The site on this HTH iclR-type domain-containing protein from Acinetobacter is a largely helical surface where aromatic and aliphatic side chains lie among charged ones. A binder has to cover the greasy parts without stranding polar groups away from water. All structures and outcomes here are computer predictions, not measurements.

Target: MIKPIRKKLKFVHAFDCFAQIIGLALKTNGRIWSRGVSEHTGVCIRSAQRYLAQLEDYGYLYSDKNTPCGYRPTAKTKQLFEVRG

Starting binder, an 80-residue minibinder: SRKEAMLEMIKEILKMFKNEGDLPDEAKDAVEEIIKNINPEELEKAAEEAEEEDEEDESYKVILKKAAARFYKIVKEAVQ

This is the structural model for those sequences.
Amino acid sequence: MIKPIRKKLKFVHAFDCFAQIIGLALKTNGRIWSRGVSEHTGVCIRSAQRYLAQLEDYGYLYSDKNTPCGYRPTAKTKQLFEVRG
Amino acid sequence: SRKEAMLEMIKEILKMFKNEGDLPDEAKDAVEEIIKNINPEELEKAAEEAEEEDEEDESYKVILKKAAARFYKIVKEAVQ
């Protein structure tokens, strides 16, 4: 029996974008925000805003409560780089 | 180790997609298998070989393993 041919799943695209956003947050000296994420990942600003909110909900980023709102990596995310470089 | 911490992050995000996402049952099964079987050395090796090449006839398991490898590579490179 032949199953329908599978294209790249929508969640794989989101997963790839999460990787890019987390990497950006960790290498950025300062906060990141939707415009920078959009430029880095190639997704539209609305999608970048959604991904940032999702990563905050997952505990990988937190908003800094400034206006405009920016995001920074949480301690959970930063544990990846506790090794002295 | 950093490898283990990155693997745990990848596993957590995959679990969140499984639980929150509108995934086919086959894709959910593939997530479970990857979480169960993948180790840091395998992920790092796959990341070194990783390309943005998705074949249309690949199984969900292969697709998701490649995505995990890309995730690992992207984050590792960003922090070097």
């Amino acid at each position: 029996m032949i199953k329908p041919i599978r294209k790249k799943l929508k969640f794989v695209h989101a997963f790839d974008c999460f990787a890019q956003i987390i990497g950006l947050a960790l290498k950025t000296n300062g906060r990141i925000w939707s415009r920078g994420v959009s430029e880095h990942t190639g997704v539209c600003i609305r999608s970048a805003q959604r991904y940032l909110a999702q990563l905050e909900d997952y505990g990988y980023l937190y908003s800094d409560k400034n206006t405009p709102c920016g995001y920074r990596p949480t301690a959970k995310t930063k544990q990846l780089f506790e090794v002295r470089g | 180790s950093r490898k283990e911490a990155m693997l745990e992050m990848i596993k957590e995000i995959l679990k969140m997609f499984k639980n929150e996402g509108d995934l086919p049952d086959e894709a959910k099964d593939a997530v479970e298998e990857i979480i169960k079987n993948i180790n840091p050395e395998e992920l790092e090796k796959a990341a070194e070989e990783a390309e943005e090449e998705d074949e249309e006839d690949e199984s969900y398991k292969v697709i998701l393993k490649k995505a995990a490898a890309r995730f690992y590579k992207i984050v590792k490179e960003a922090v070097q």

Each candidate is made from the template, the best design so far, and compared with it.

## Candidate 1

M16H with L23M is flagged as a gain in predicted affinity. Histidine replaces methionine in helix 1 against target Y58, offering a ring to a ring. Loop residue 23 stays on target F11, now joined by binder P24. Neither edit can be credited alone, and both enter the template.

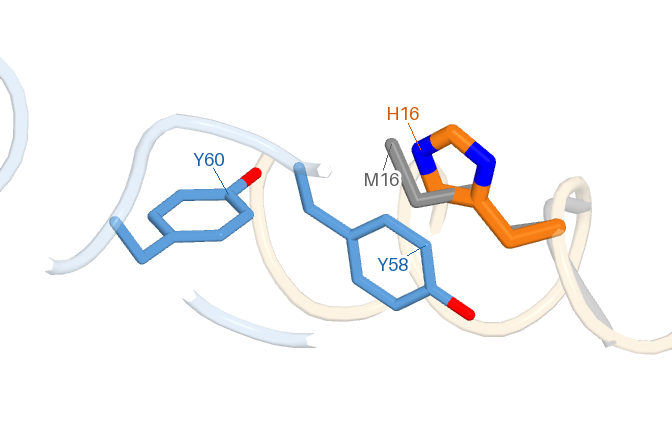
M16H near target Y58 and Y60, with the old side chain gray, the new one orange and target residues blue. These views use one predicted model apiece and draw its polar contacts as dashes; the discussion ignores those that don't recur across predictions.

## Candidate 2

Set against the template, R2S with H16M is indistinguishable in predicted binding. In helix 1, serine loses arginine's hydrogen bond to the target F81 backbone, while methionine reaches target F18 as well as Y58. The changes may be minor or may cancel. The template stays.

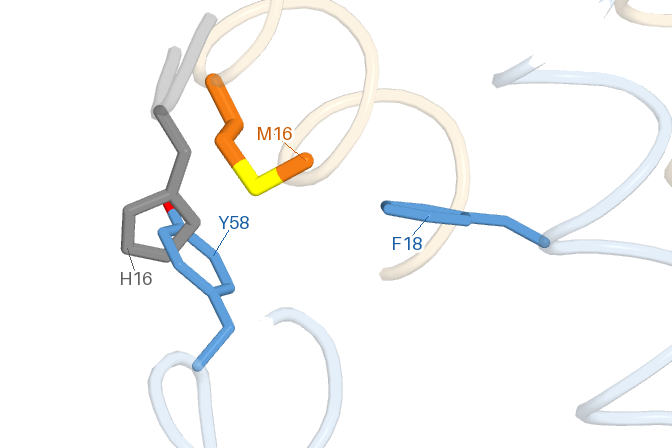
H16M beside target F18 and Y58.

## Candidate 3

A27S with L64K reads as a large loss in predicted affinity. Binder A27 (helix 2) and L64 (helix 4) both lie against target F11, and the variant yields no reliable bound structure. A hydroxyl and a charge probably suit this nonpolar patch poorly.

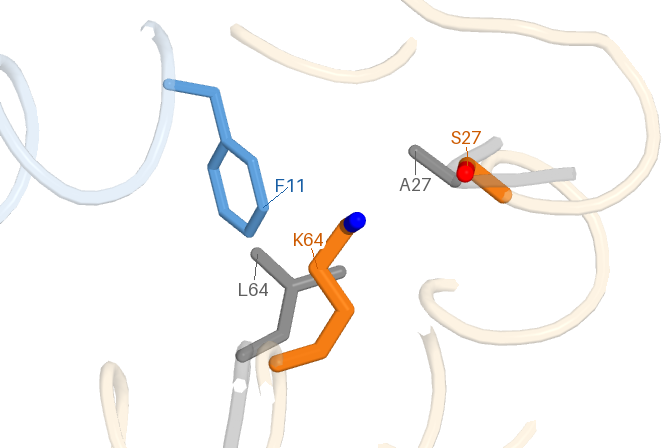
L64K and A27S around target F11.

## Candidate 4

Versus the template, A67G with F71P is predicted to be a far weaker binder. In helix 4, A67 touches target F15, and F71 covers target F15, F18 and A19. The variant cannot be placed with confidence, plausibly because it loses a ring and both new residues destabilize helices.

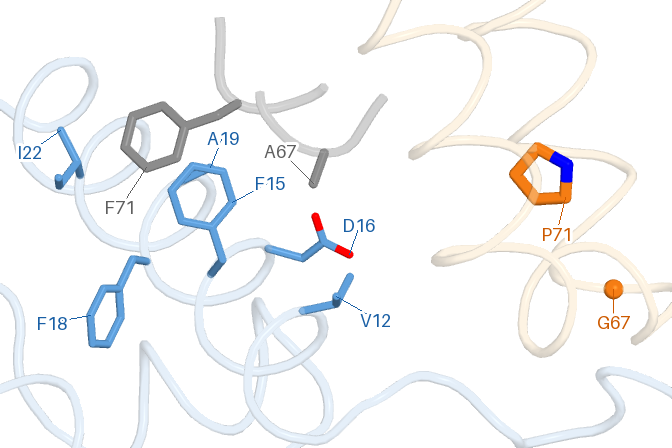
F71P and A67G near target F15, F18 and A19, with the variant laid onto the earlier design's pose.

## Candidate 5

I13F with H16L is flagged as lower in predicted affinity. In helix 1, phenylalanine keeps isoleucine's contacts with target F15, F18 and Y60 and adds L55, while leucine stays on target Y58. Binder E20 loses its hydrogen bond to that tyrosine, perhaps because the extra bulk shifts the helix.

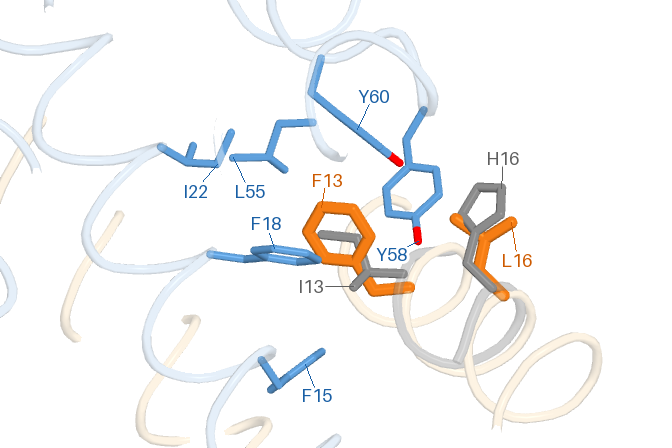
I13F and H16L among target F15, F18, L55, Y58 and Y60.

## Candidate 6

F17I with I63L cannot be told from the template in predicted binding. Residue 17, in helix 1, still meets target F11, F15 and F18 but loses A14. Residue 63, in helix 4, moves from target V12 to K8 and L9. An aliphatic side chain seems workable at 17, but the template stays.

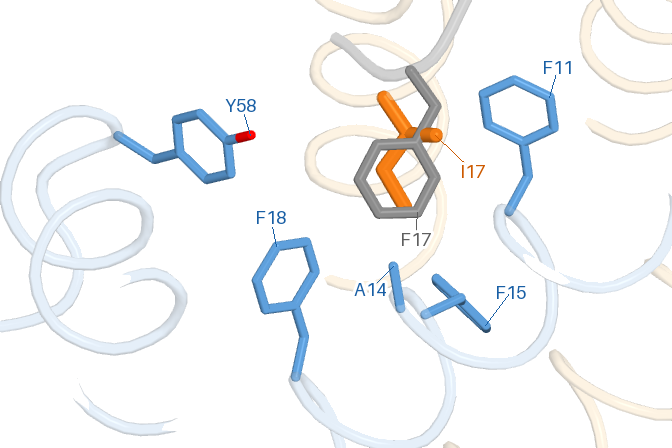
F17I facing target F11, A14, F15 and F18.

## Candidate 7

A27I with A67V reads as a loss in predicted affinity. Isoleucine stays on target F11, and valine adds target V12 to alanine's contact with F15, but binder P24 leaves F11. The branched side chains may be too large for these spaces.

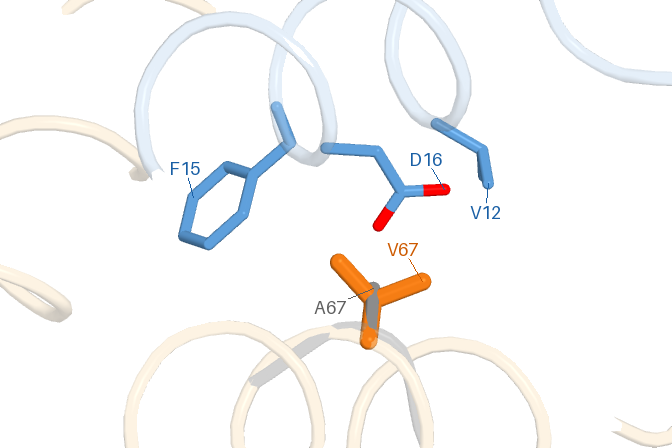
A67V beside target V12 and F15.

## Candidate 8

Versus the template, D54Y with E56W is predicted to be an equally good binder. Both loop acids only graze the target. Tyrosine settles on target V12, while tryptophan covers target I5, K8, L9 and V12 and forms a backbone hydrogen bond with K8. Binder A27 and L64 leave target F11, possibly offsetting the gain. Neither edit is kept.

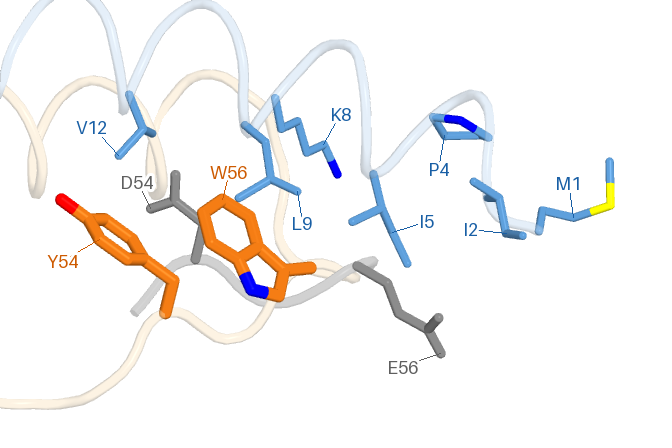
E56W and D54Y near target I5, K8, L9 and V12.

## Candidate 9

F17W with A68E is flagged as sharply lower in predicted affinity. Tryptophan keeps phenylalanine's partners, target F11, A14, F15 and F18, and residue 68 in helix 4 still only brushes target F15. The contacts do not explain the drop, though crowding or a partly buried charge might.

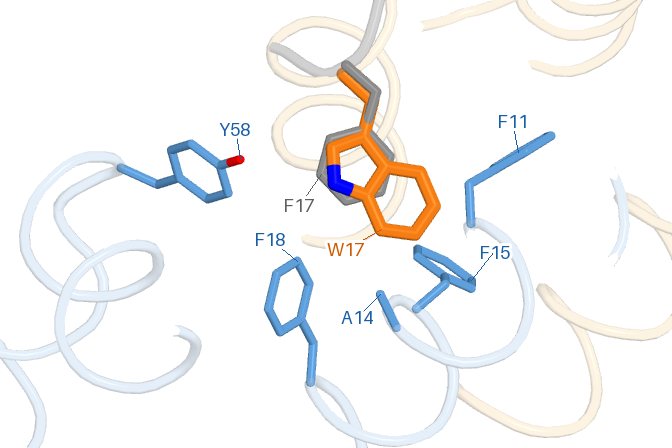
F17W against target F11, A14, F15 and F18.

## Candidate 10

Set against the template, D22E with F71Y is inferior in predicted binding. Loop residue 22 gives up a faint contact with target F11, while tyrosine keeps phenylalanine's place on target F15, F18 and A19. Its hydroxyl may be costly in such nonpolar surroundings.

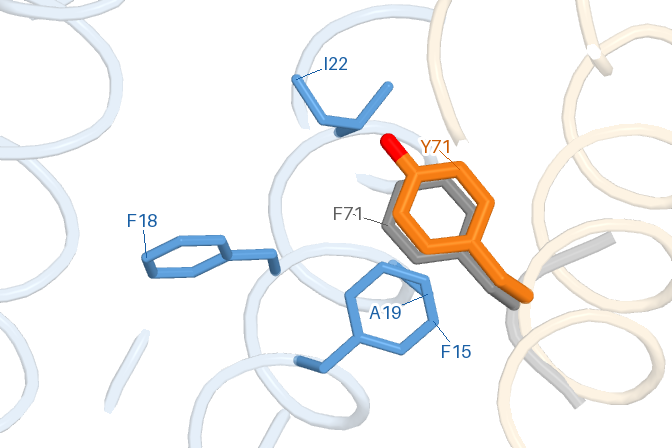
F71Y over target F15, F18, A19 and I22.

## Candidate 11

I13W with D22L reads as a loss in predicted affinity. Tryptophan adds target L55 and Y58 to isoleucine's contacts, and leucine skims target F11 and Y58. Binder F17 leaves target F11, and binder E20 loses its hydrogen bond to target Y58. That bond also goes in the I13F candidate, suggesting that large rings at 13 displace their neighbours.

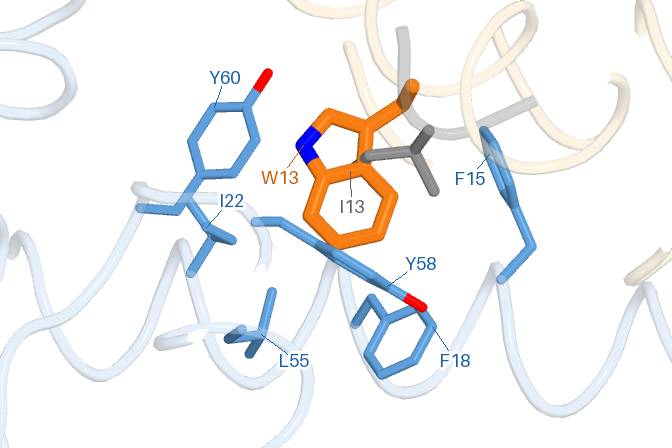
I13W among target F15, F18, L55, Y58 and Y60.

## Candidate 12

Versus the template, D22E with D54N is expected to bind about equally well. Glutamate now hydrogen-bonds to target Q54, and residue 54 of the binder moves from a glancing contact with target V12 onto L9. The template stays. Since D22E is tolerated here, F71Y is the likelier cause of candidate 10's loss.

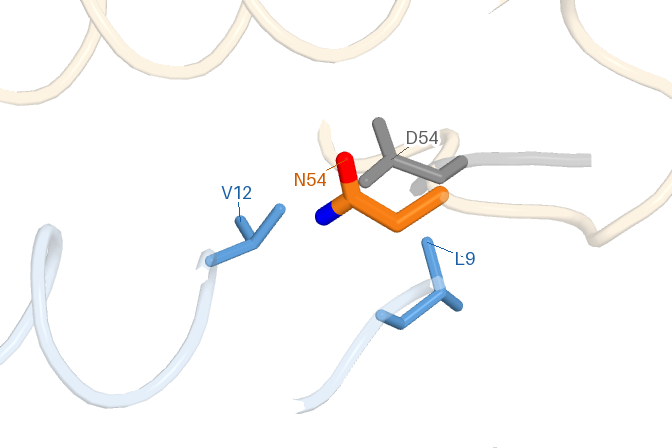
D54N near target L9 and V12.

## Candidate 13

M6Q with D22L is flagged as higher in predicted affinity. In helix 1, glutamine keeps methionine's contact with target F81, and its amide adds a hydrogen bond to the target L80 backbone. Binder R2 gains a salt bridge with target E82. Leucine only grazes target F11, Q54 and Y58. The new polar links may explain the gain, though neither edit is isolated. Both enter the template.

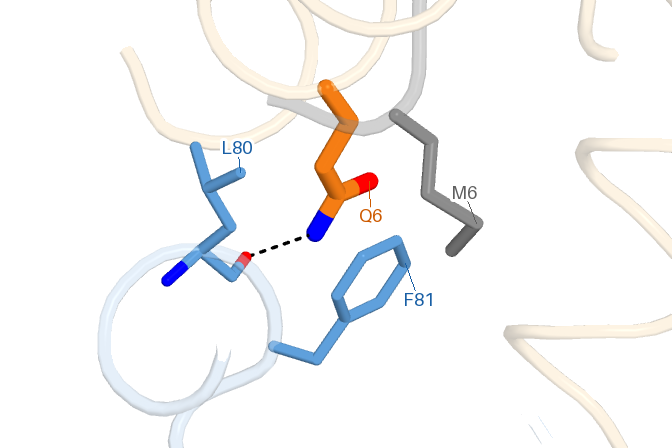
M6Q beside target L80 and F81.

## Candidate 14

Set against the new template, Q6R with F71L is far inferior in predicted binding. Arginine rests on target L80 and F81 without glutamine's backbone hydrogen bond. Leucine keeps target F15 and A19 but misses F18 and I22. Binder I13 also leaves target F18, and binder E20 leaves target Y58, suggesting a wider loosening.

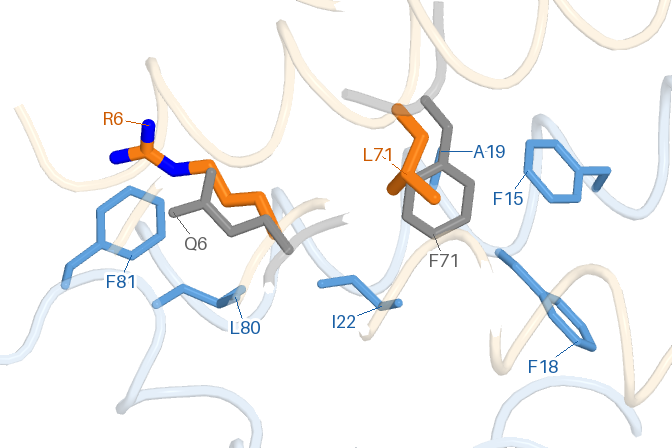
F71L and Q6R with target F15, F18, A19, I22, L80 and F81.

## Candidate 15

E12L with A68I reads as a large loss in predicted affinity. Leucine, in helix 1, cannot make glutamate's hydrogen bond to target Y60 and finds no lasting contact. Isoleucine presses on target F15, which alanine only brushes. Binder Q6 and E20 also lose their hydrogen bonds, so the whole helix may have shifted.

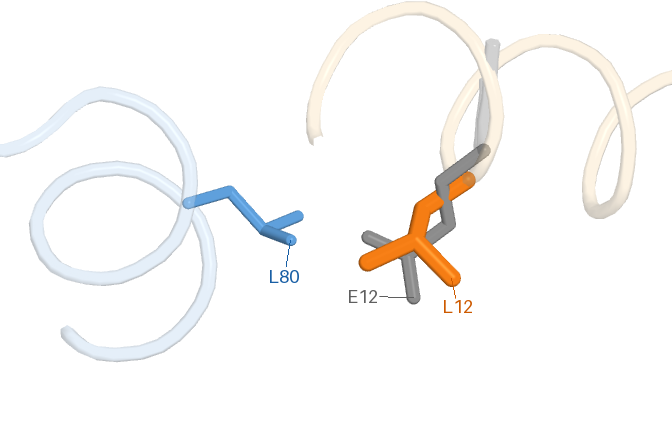
E12L with target L80, the old binder laid onto the new pose.

## Candidate 16

Versus the template, E12P with E55Q is predicted to be a much weaker binder. Proline loses the hydrogen bond to target Y60 and probably distorts helix 1, where binder R2 and Q6 lose their polar links to target E82 and L80. Loop residue 55 gives up only a faint contact with target L9.

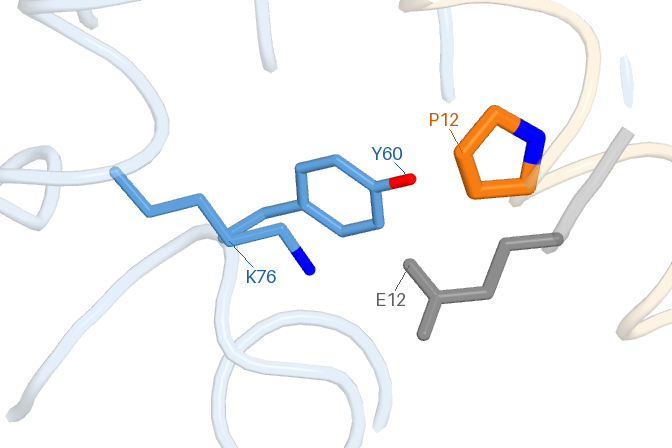
E12P near target Y60 and K76.

## What the target wants

The best design is candidate 13, which carries M6Q, M16H, D22L and L23M. It is predicted to bind far better than the starting binder, with a confidently modelled interface.

Final binder: SRKEAQLEMIKEILKHFKNEGLMPDEAKDAVEEIIKNINPEELEKAAEEAEEEDEEDESYKVILKKAAARFYKIVKEAVQ

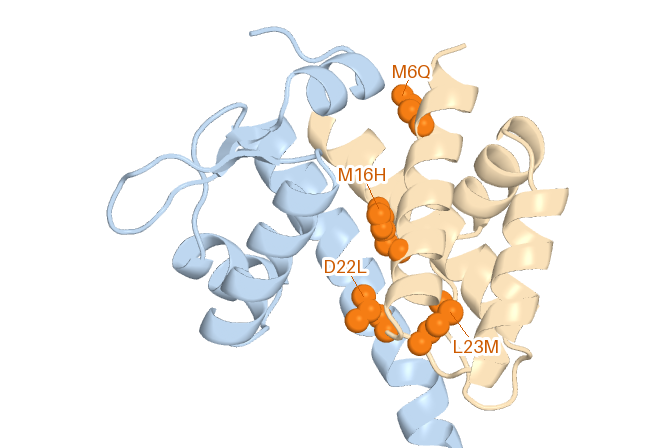
The final complex, with the target pale blue, the binder pale orange and side chains that differ from the start as orange spheres.

The predictions favor a closely fitted nonpolar core on target F11, F15, F18 and A19. On the binder, that means isoleucine at 13, phenylalanine or perhaps isoleucine at 17, phenylalanine at 71, hydrophobic residues at 23 and 64, and alanines at 27, 67 and 68.

Around that core, they favor polar side chains with specific partners: binder R2 with target E82, Q6 with the target L80 backbone, E12 with target Y60, and E20 with target Y58, which binder H16 also touches. Binder loop positions 54 and 56 appear permissive, but extra contacts there bring no predicted gain.

Because all edits come in pairs, blame on any one is tentative. The predictions disfavor large rings at binder position 13, larger side chains in place of those alanines, new polar groups in the core, replacing E12 or F71, and proline or glycine in the contacting helices.